# Reading a minibinder interface on a PadR-family protein

An arginine projects from a strand of the target, with a leucine and a proline-containing loop nearby and the face of a helix completing the site. The target is the transcription regulator PadR N-terminal domain-containing protein from Lichenibacterium, possibly just one domain of it. The structures and binding outcomes described here all come from a prediction model and are not measurements.

Target sequence: MISSGDLSILRWLVRRESASASAIGAACAMSPGEVRSRLAAMENQRAIASRLDKSVTPPRRVYLLTAEGRRSVGFDAVSLRNG

Starting minibinder, 66 residues: MTEAEAARRAAVERLVAEETTRIGLAVDTIVERNPGLSAAEVDRLEELGKRAKRRVARRLRRELLQ

Each variant is made from the baseline, meaning the best design so far, and compared with it. Mutations are always in the binder and carry forward only when the baseline changes.

1. Problem: Ala17 on binder helix 1 rests against target Ala41, while Lys53 on helix 2 lies near the similarly charged target Arg61. What does Ala17Arg/Lys53Tyr do? Solution: It ranks worse than the start, and the model cannot place the binder with confidence. Any relief from charge repulsion may be outweighed by added bulk, though either mutation could be responsible.

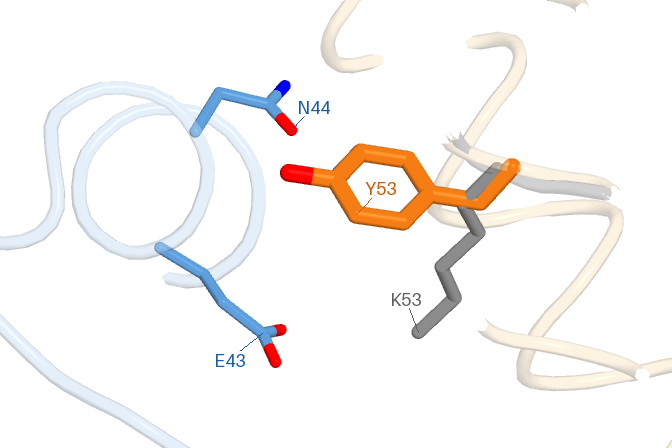
Lys53Tyr is shown near target Glu43 and Asn44, with the old side chain gray, the new one orange and target residues blue. These views use one predicted model apiece and draw its polar contacts as dashes; a bond that most other predictions lack is treated as absent in the text.

2. Problem: Glu32 on helix 1 leans on Pro58 in the target's loop. How does Glu32Phe fare? Solution: The mutation is expected to hurt, and no reliable bound arrangement emerges. Aromatic rings can stack against proline, but this spot may be too exposed to suit phenylalanine.

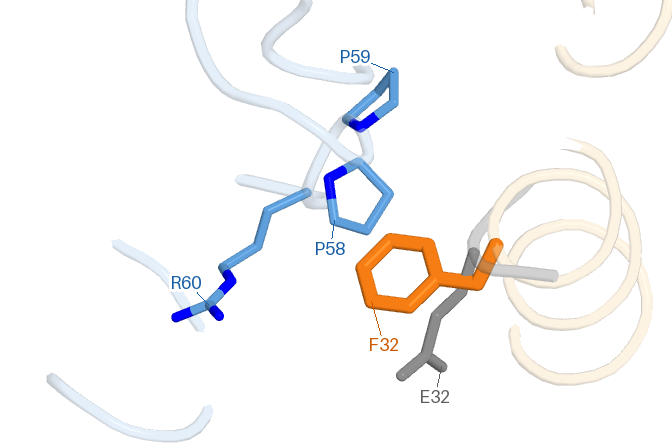
Glu32Phe appears beside target Pro58, Pro59 and Arg60.

3. Problem: Asp28 on helix 1 lies against target Arg61 and forms a salt bridge with it, while Ala39 on helix 2 grazes target Lys54. What follows from Asp28Glu/Ala39Glu? Solution: The pair is predicted to destabilize the complex, leaving the docking uncertain. Glutamate keeps aspartate's charge but adds a methylene group, which could misalign the bridge. The effect of Ala39Glu cannot be separated out.

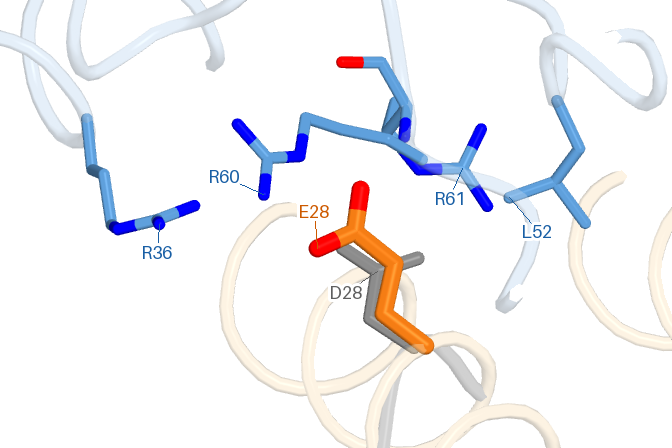
Asp28Glu is drawn with target Arg36, Leu52, Arg60 and Arg61.

4. Problem: Binder Ala17 meets Ala41 on the target's helix, and binder Glu32 meets Pro58 on its loop. Where does Ala17Lys/Glu32Phe rank? Solution: It is inferior by the score and gives no dependable contacts. Glu32Phe is already unfavorable alone, so the lysine evidently fails to rescue it.

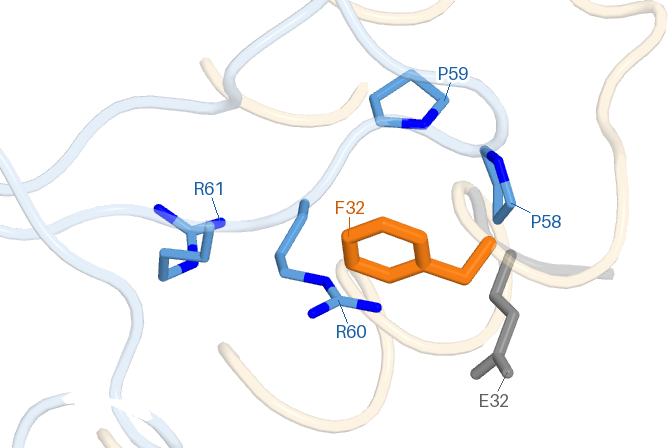
Glu32Phe is shown with target Pro58, Pro59, Arg60 and Arg61.

5. Problem: On helix 1, Ala17 touches target Ala41 and Val31 sits against target Pro59. What happens with Ala17Arg/Val31Leu? Solution: By the model, this variant is less likely to bind. Its placement is unresolved, but both side chains grow longer, and either might crowd a close fit.

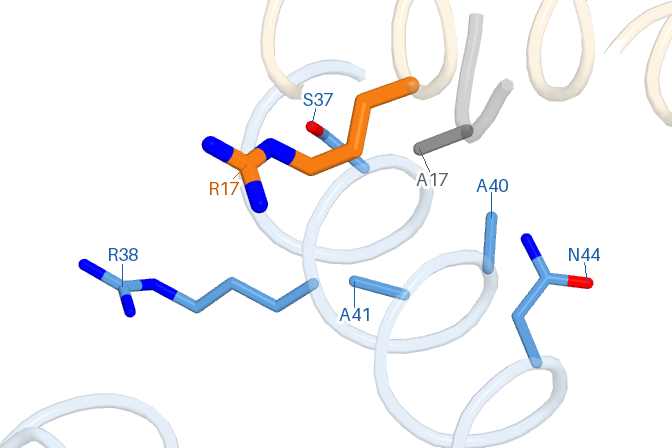
Ala17Arg appears near target Ser37, Ala40, Ala41 and Asn44.

6. Problem: Val27 on helix 1 skims target Leu52 and Arg61, and Lys50 on helix 2 just reaches target Ser50. How does Val27Trp/Lys50His compare? Solution: It ranks worse, with no trustworthy geometry. A light contact need not mean there is room for tryptophan, and the shorter, mostly neutral histidine may carry its own cost.

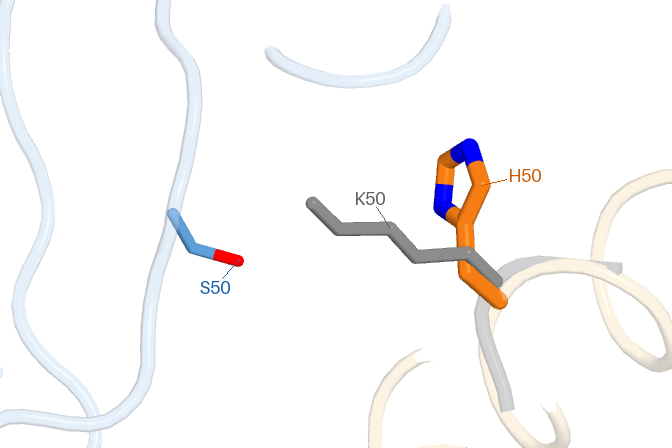
Lys50His is drawn beside target Ser50.

7. Problem: Binder Asp28 pairs with target Arg61, and binder Glu32 rests on target Pro58. What is the effect of Asp28Tyr/Glu32Gln? Solution: The change is expected to hurt, so the start remains the baseline. The binder has no clear docking position. Losing the negative charge opposite the arginine is a plausible cause, though it is not tested alone.

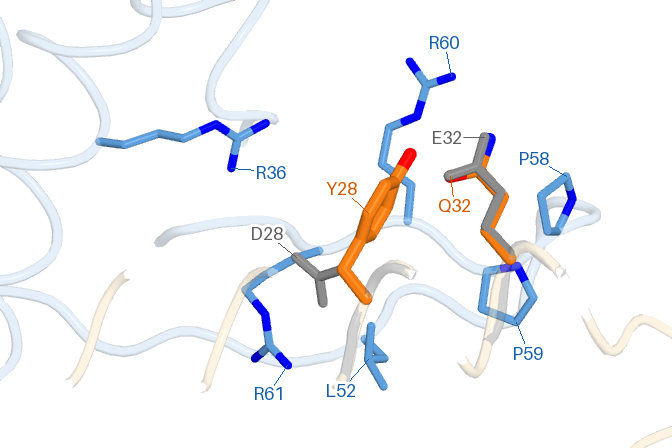
Asp28Tyr/Glu32Gln is shown with target Arg36, Leu52, Pro58, Pro59 and Arg61.

8. Problem: Leu25 on helix 1 lies along target Arg36, and Ala39 on helix 2 brushes target Lys54. What does Leu25Asp/Ala39Ser do? Solution: It ranks far better and becomes the baseline. Asp25 forms a salt bridge with Arg36, Ser39 hydrogen-bonds to Lys54, and binder Lys53 gains a salt bridge with target Glu43. Giving the target's positive side chains polar partners probably explains the gain, although the share due to each mutation is unknown.

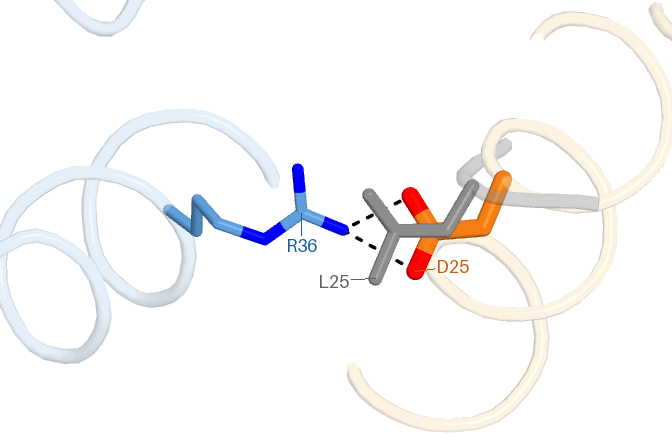
Leu25Asp appears beside target Arg36.

9. Problem: Binder Lys53 now pairs with target Glu43 while staying close to the positive target Arg61. How does Lys53Ile fare? Solution: It is predicted to destabilize the complex greatly, and the model settles on no firm arrangement. The lysine's polar, charged character seems to be worth more than the repulsion it brings, a reading that also fits the earlier variant containing Lys53Tyr.

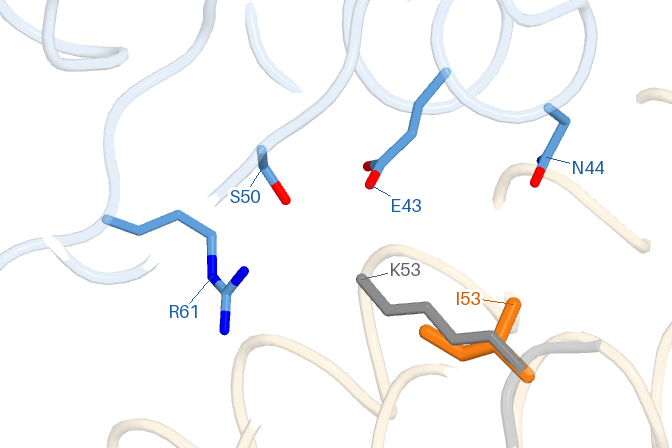
Lys53Ile is drawn with target Glu43, Asn44, Ser50 and Arg61.

10. Problem: Binder Glu32 now only grazes target Pro58, whereas Glu46 on helix 2 presses on target Leu52 and forms a salt bridge with target Arg61. What follows from Glu32Ile/Glu46Ile? Solution: The variant is far inferior by the score, and its interface is undefined. Isoleucine could suit the leucine but cannot pair with the arginine, which may explain the loss. Glu32Ile may contribute too.

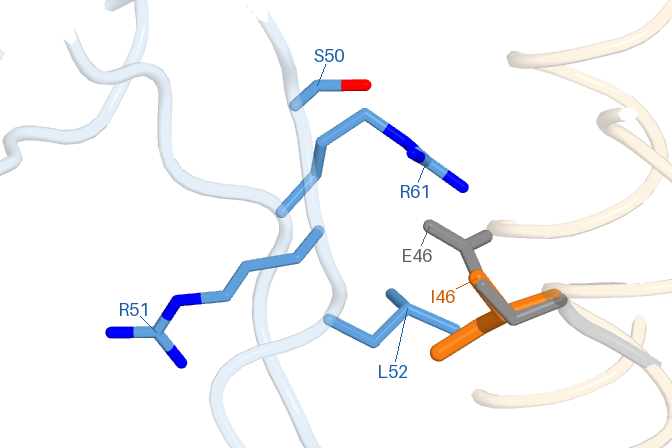
Glu46Ile is shown near target Ser50, Arg51, Leu52 and Arg61.

11. Problem: Binder Ala17 now contacts target Ala40 and Ala41, and Thr21, a turn along helix 1, lightly meets target Arg36 and Ala40. Where does Ala17Val/Thr21Gln rank? Solution: It ranks better, and both mutations join the baseline. Val17 keeps the alanine contacts, while Gln21 settles against Ala40. Alanines leave a shallow surface that these somewhat larger residues may fill more closely. Compact valine also contrasts with the long, charged residues tried at position 17, although none is tested alone.

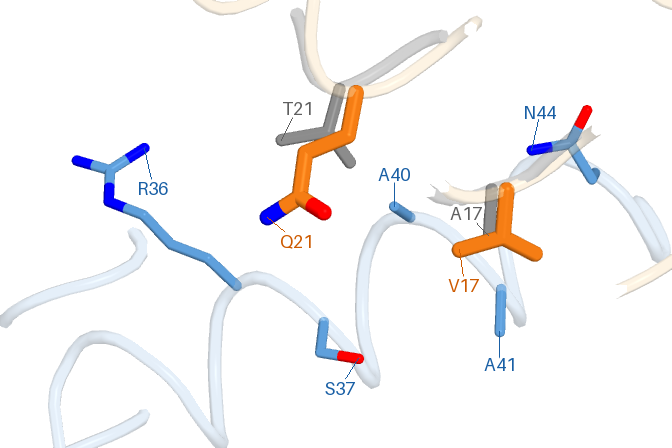
Ala17Val/Thr21Gln appears with target Arg36, Ser37, Ala40, Ala41 and Asn44.

12. Problem: Thr20 on helix 1 sits against target Asn44 and hydrogen-bonds to it. What happens with Thr20Lys? Solution: The mutation is predicted to stabilize the complex and enters the baseline. Lys20 keeps a hydrogen bond but gives up the close packing. Binder Glu13 now also hydrogen-bonds to Asn44, binder Val17 reaches it, and binder Gln21 bonds to the backbone of target Arg36. The benefit may therefore come from helix 1 seating better as a whole.

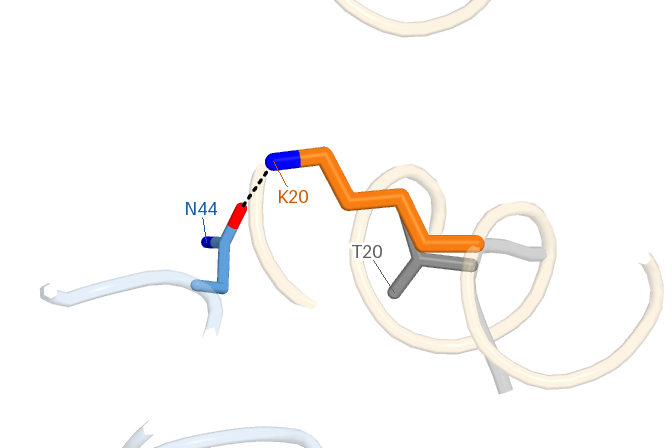
Thr20Lys is drawn beside target Asn44.

13. Problem: Binder Gln21 bonds to the target's Arg36 backbone and covers its Ala40, while binder Asp28 pairs with target Arg61. How does Gln21Ile/Asp28Leu compare? Solution: The model rates it less likely to bind. Ile21 retains Ala40 but loses the hydrogen bond, and Leu28 loses the salt bridge, only brushing target Leu52 and Pro59. Binder Val42 also slips off Pro59. The binder's Gly24 backbone now bonds to target Arg61 and its Glu32 rests on target Pro58, but these gains apparently cannot replace the lost contacts.

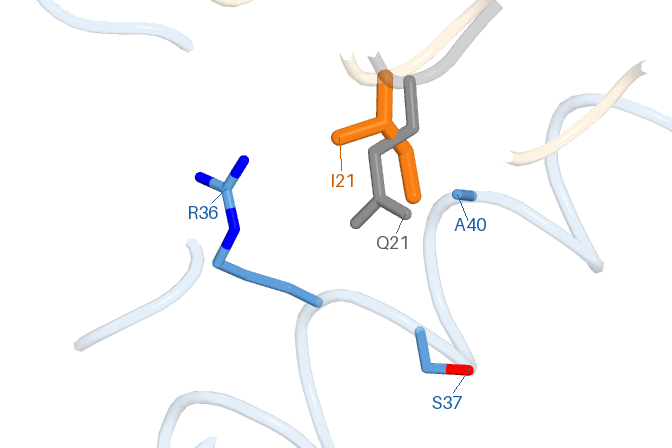
Gln21Ile is shown with target Arg36, Ser37 and Ala40.

14. Problem: Val16 on helix 1 just reaches target Asn44, and Val42 on helix 2 nestles among target Leu52, Lys54 and Pro59. What does Val16Gln/Val42Trp do? Solution: It ranks far worse. Gln16 remains marginal, while Trp42 keeps Lys54 and Pro59 but loses Leu52. Binder Glu13 loses its bond to Asn44, and binder Lys53 no longer lies near target Arg61. Tryptophan may be too large for the hollow and shift the binder, though Gln16 could also disturb nearby Glu13.

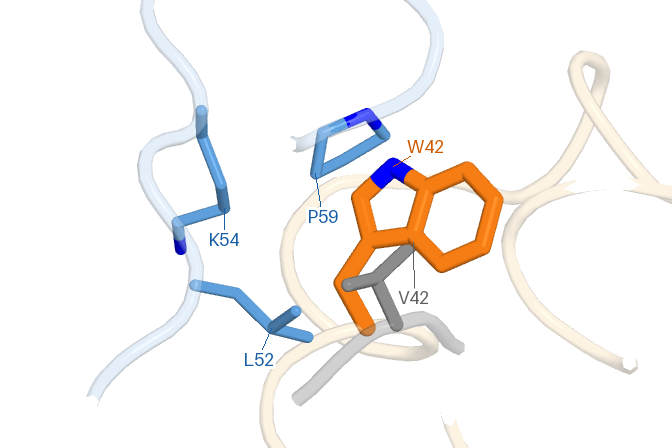
Val42Trp appears among target Leu52, Lys54 and Pro59.

15. Problem: Binder Asp28 bridges to target Arg61, and binder Glu32 skims target Pro58. What is the effect of Asp28Glu/Glu32Asp? Solution: The swap is expected to hurt badly, and the binder's position becomes uncertain. Net charge is unchanged, which points to side-chain length or helix stability. Both variants containing Asp28Glu fall behind, suggesting that aspartate's reach matters, but neither isolates it.

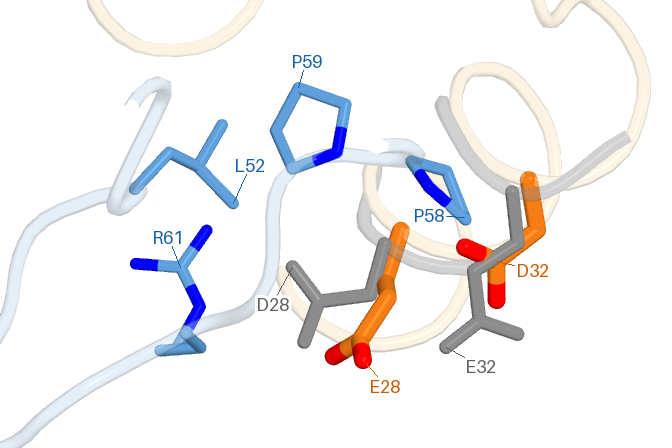
Asp28Glu/Glu32Asp is drawn with target Leu52, Pro58, Pro59 and Arg61.

16. Problem: Asp43 on helix 2 forms a salt bridge with Lys54 in the target's loop. How does Asp43Leu fare? Solution: By the model, binding is far less likely, and no convincing complex forms. Leucine offers the lysine neither charge nor a hydrogen bond, so the missing bridge is the likely cause.

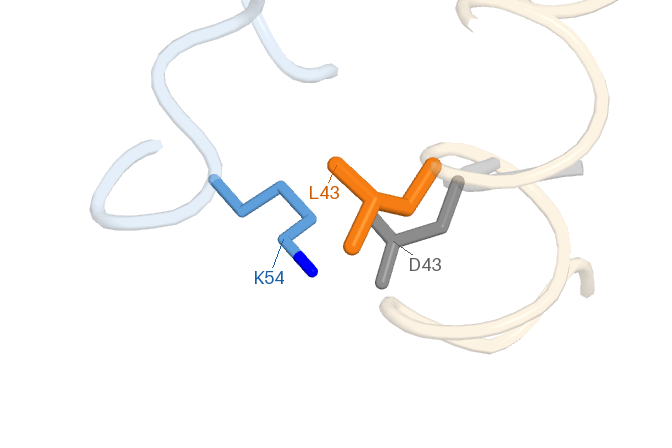
Asp43Leu is shown beside target Lys54.

17. Problem: Binder Gln21 contacts target Ala40 and bonds to the target's Arg36 backbone, while Arg33 on helix 1 has no lasting partner on the target. What follows from Gln21Leu/Arg33Asn? Solution: It is far inferior by the score and cannot be docked reliably. Like isoleucine, leucine cannot make glutamine's side-chain hydrogen bond. Asparagine also favors helices less than arginine does, so either mutation could contribute.

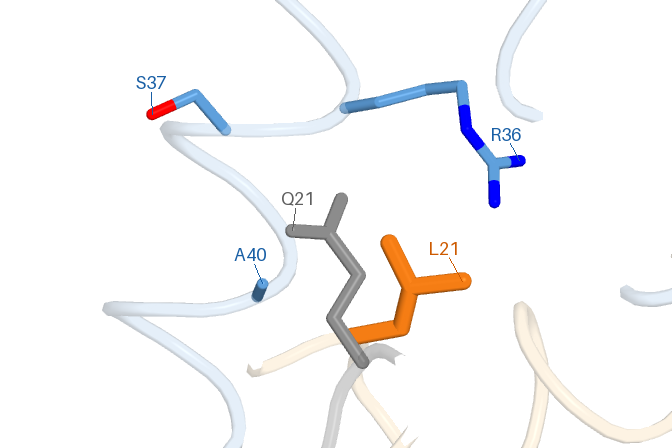
Gln21Leu appears near target Arg36, Ser37 and Ala40.

The best design overall is variant 12, which carries Ala17Val/Thr20Lys/Thr21Gln/Leu25Asp/Ala39Ser. It ranks far better than the start, and its interface is predicted with confidence.

Final sequence: MTEAEAARRAAVERLVVEEKQRIGDAVDTIVERNPGLSSAEVDRLEELGKRAKRRVARRLRRELLQ

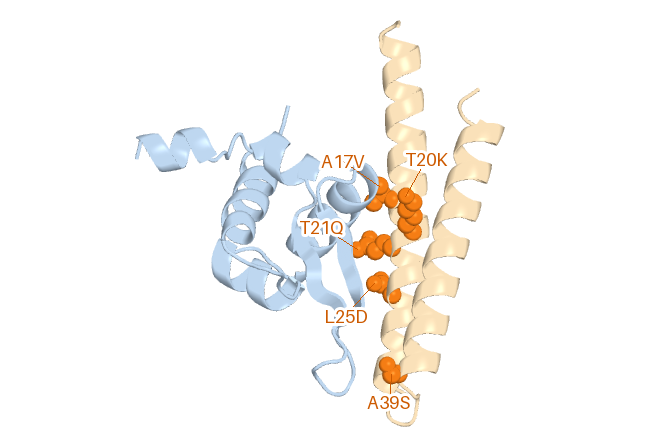
The whole final complex shows the target in pale blue, the binder in pale orange and side chains that differ from the start as orange spheres.

The predictions favor a binder that meets this target's positive side chains with well-placed acids. Binder Asp25 faces target Arg36, Asp28 and Glu46 face target Arg61, and Asp43 faces target Lys54, supported by the small, polar Ser39. Lysine is also preferred at binder position 53, although its bridge to target Glu43 is not among the final contacts, so these do not fully explain the preference.

Along the target's helix, the predictions favor compact packing surrounded by hydrogen bonds. Binder Val17 covers target Ala40, Ala41 and Asn44, and binder Gln21 reaches the target's Arg36 backbone. Glu13, Lys20 and the binder's own Arg61 all bond to target Asn44. At the strand and loop, modest hydrophobic residues appear to suffice, with binder Val31 on target Pro59 and binder Val42 among target Leu52, Lys54 and Pro59.

The clearest thing to avoid is a hydrophobic replacement for binder Glu32, Asp43 or Lys53, each of which is predicted to hurt on its own. Paired mutations argue more tentatively against long positive residues at position 17, nonpolar residues at 21 or 46, tryptophan at 27 or 42, and replacing Asp28, even with glutamate.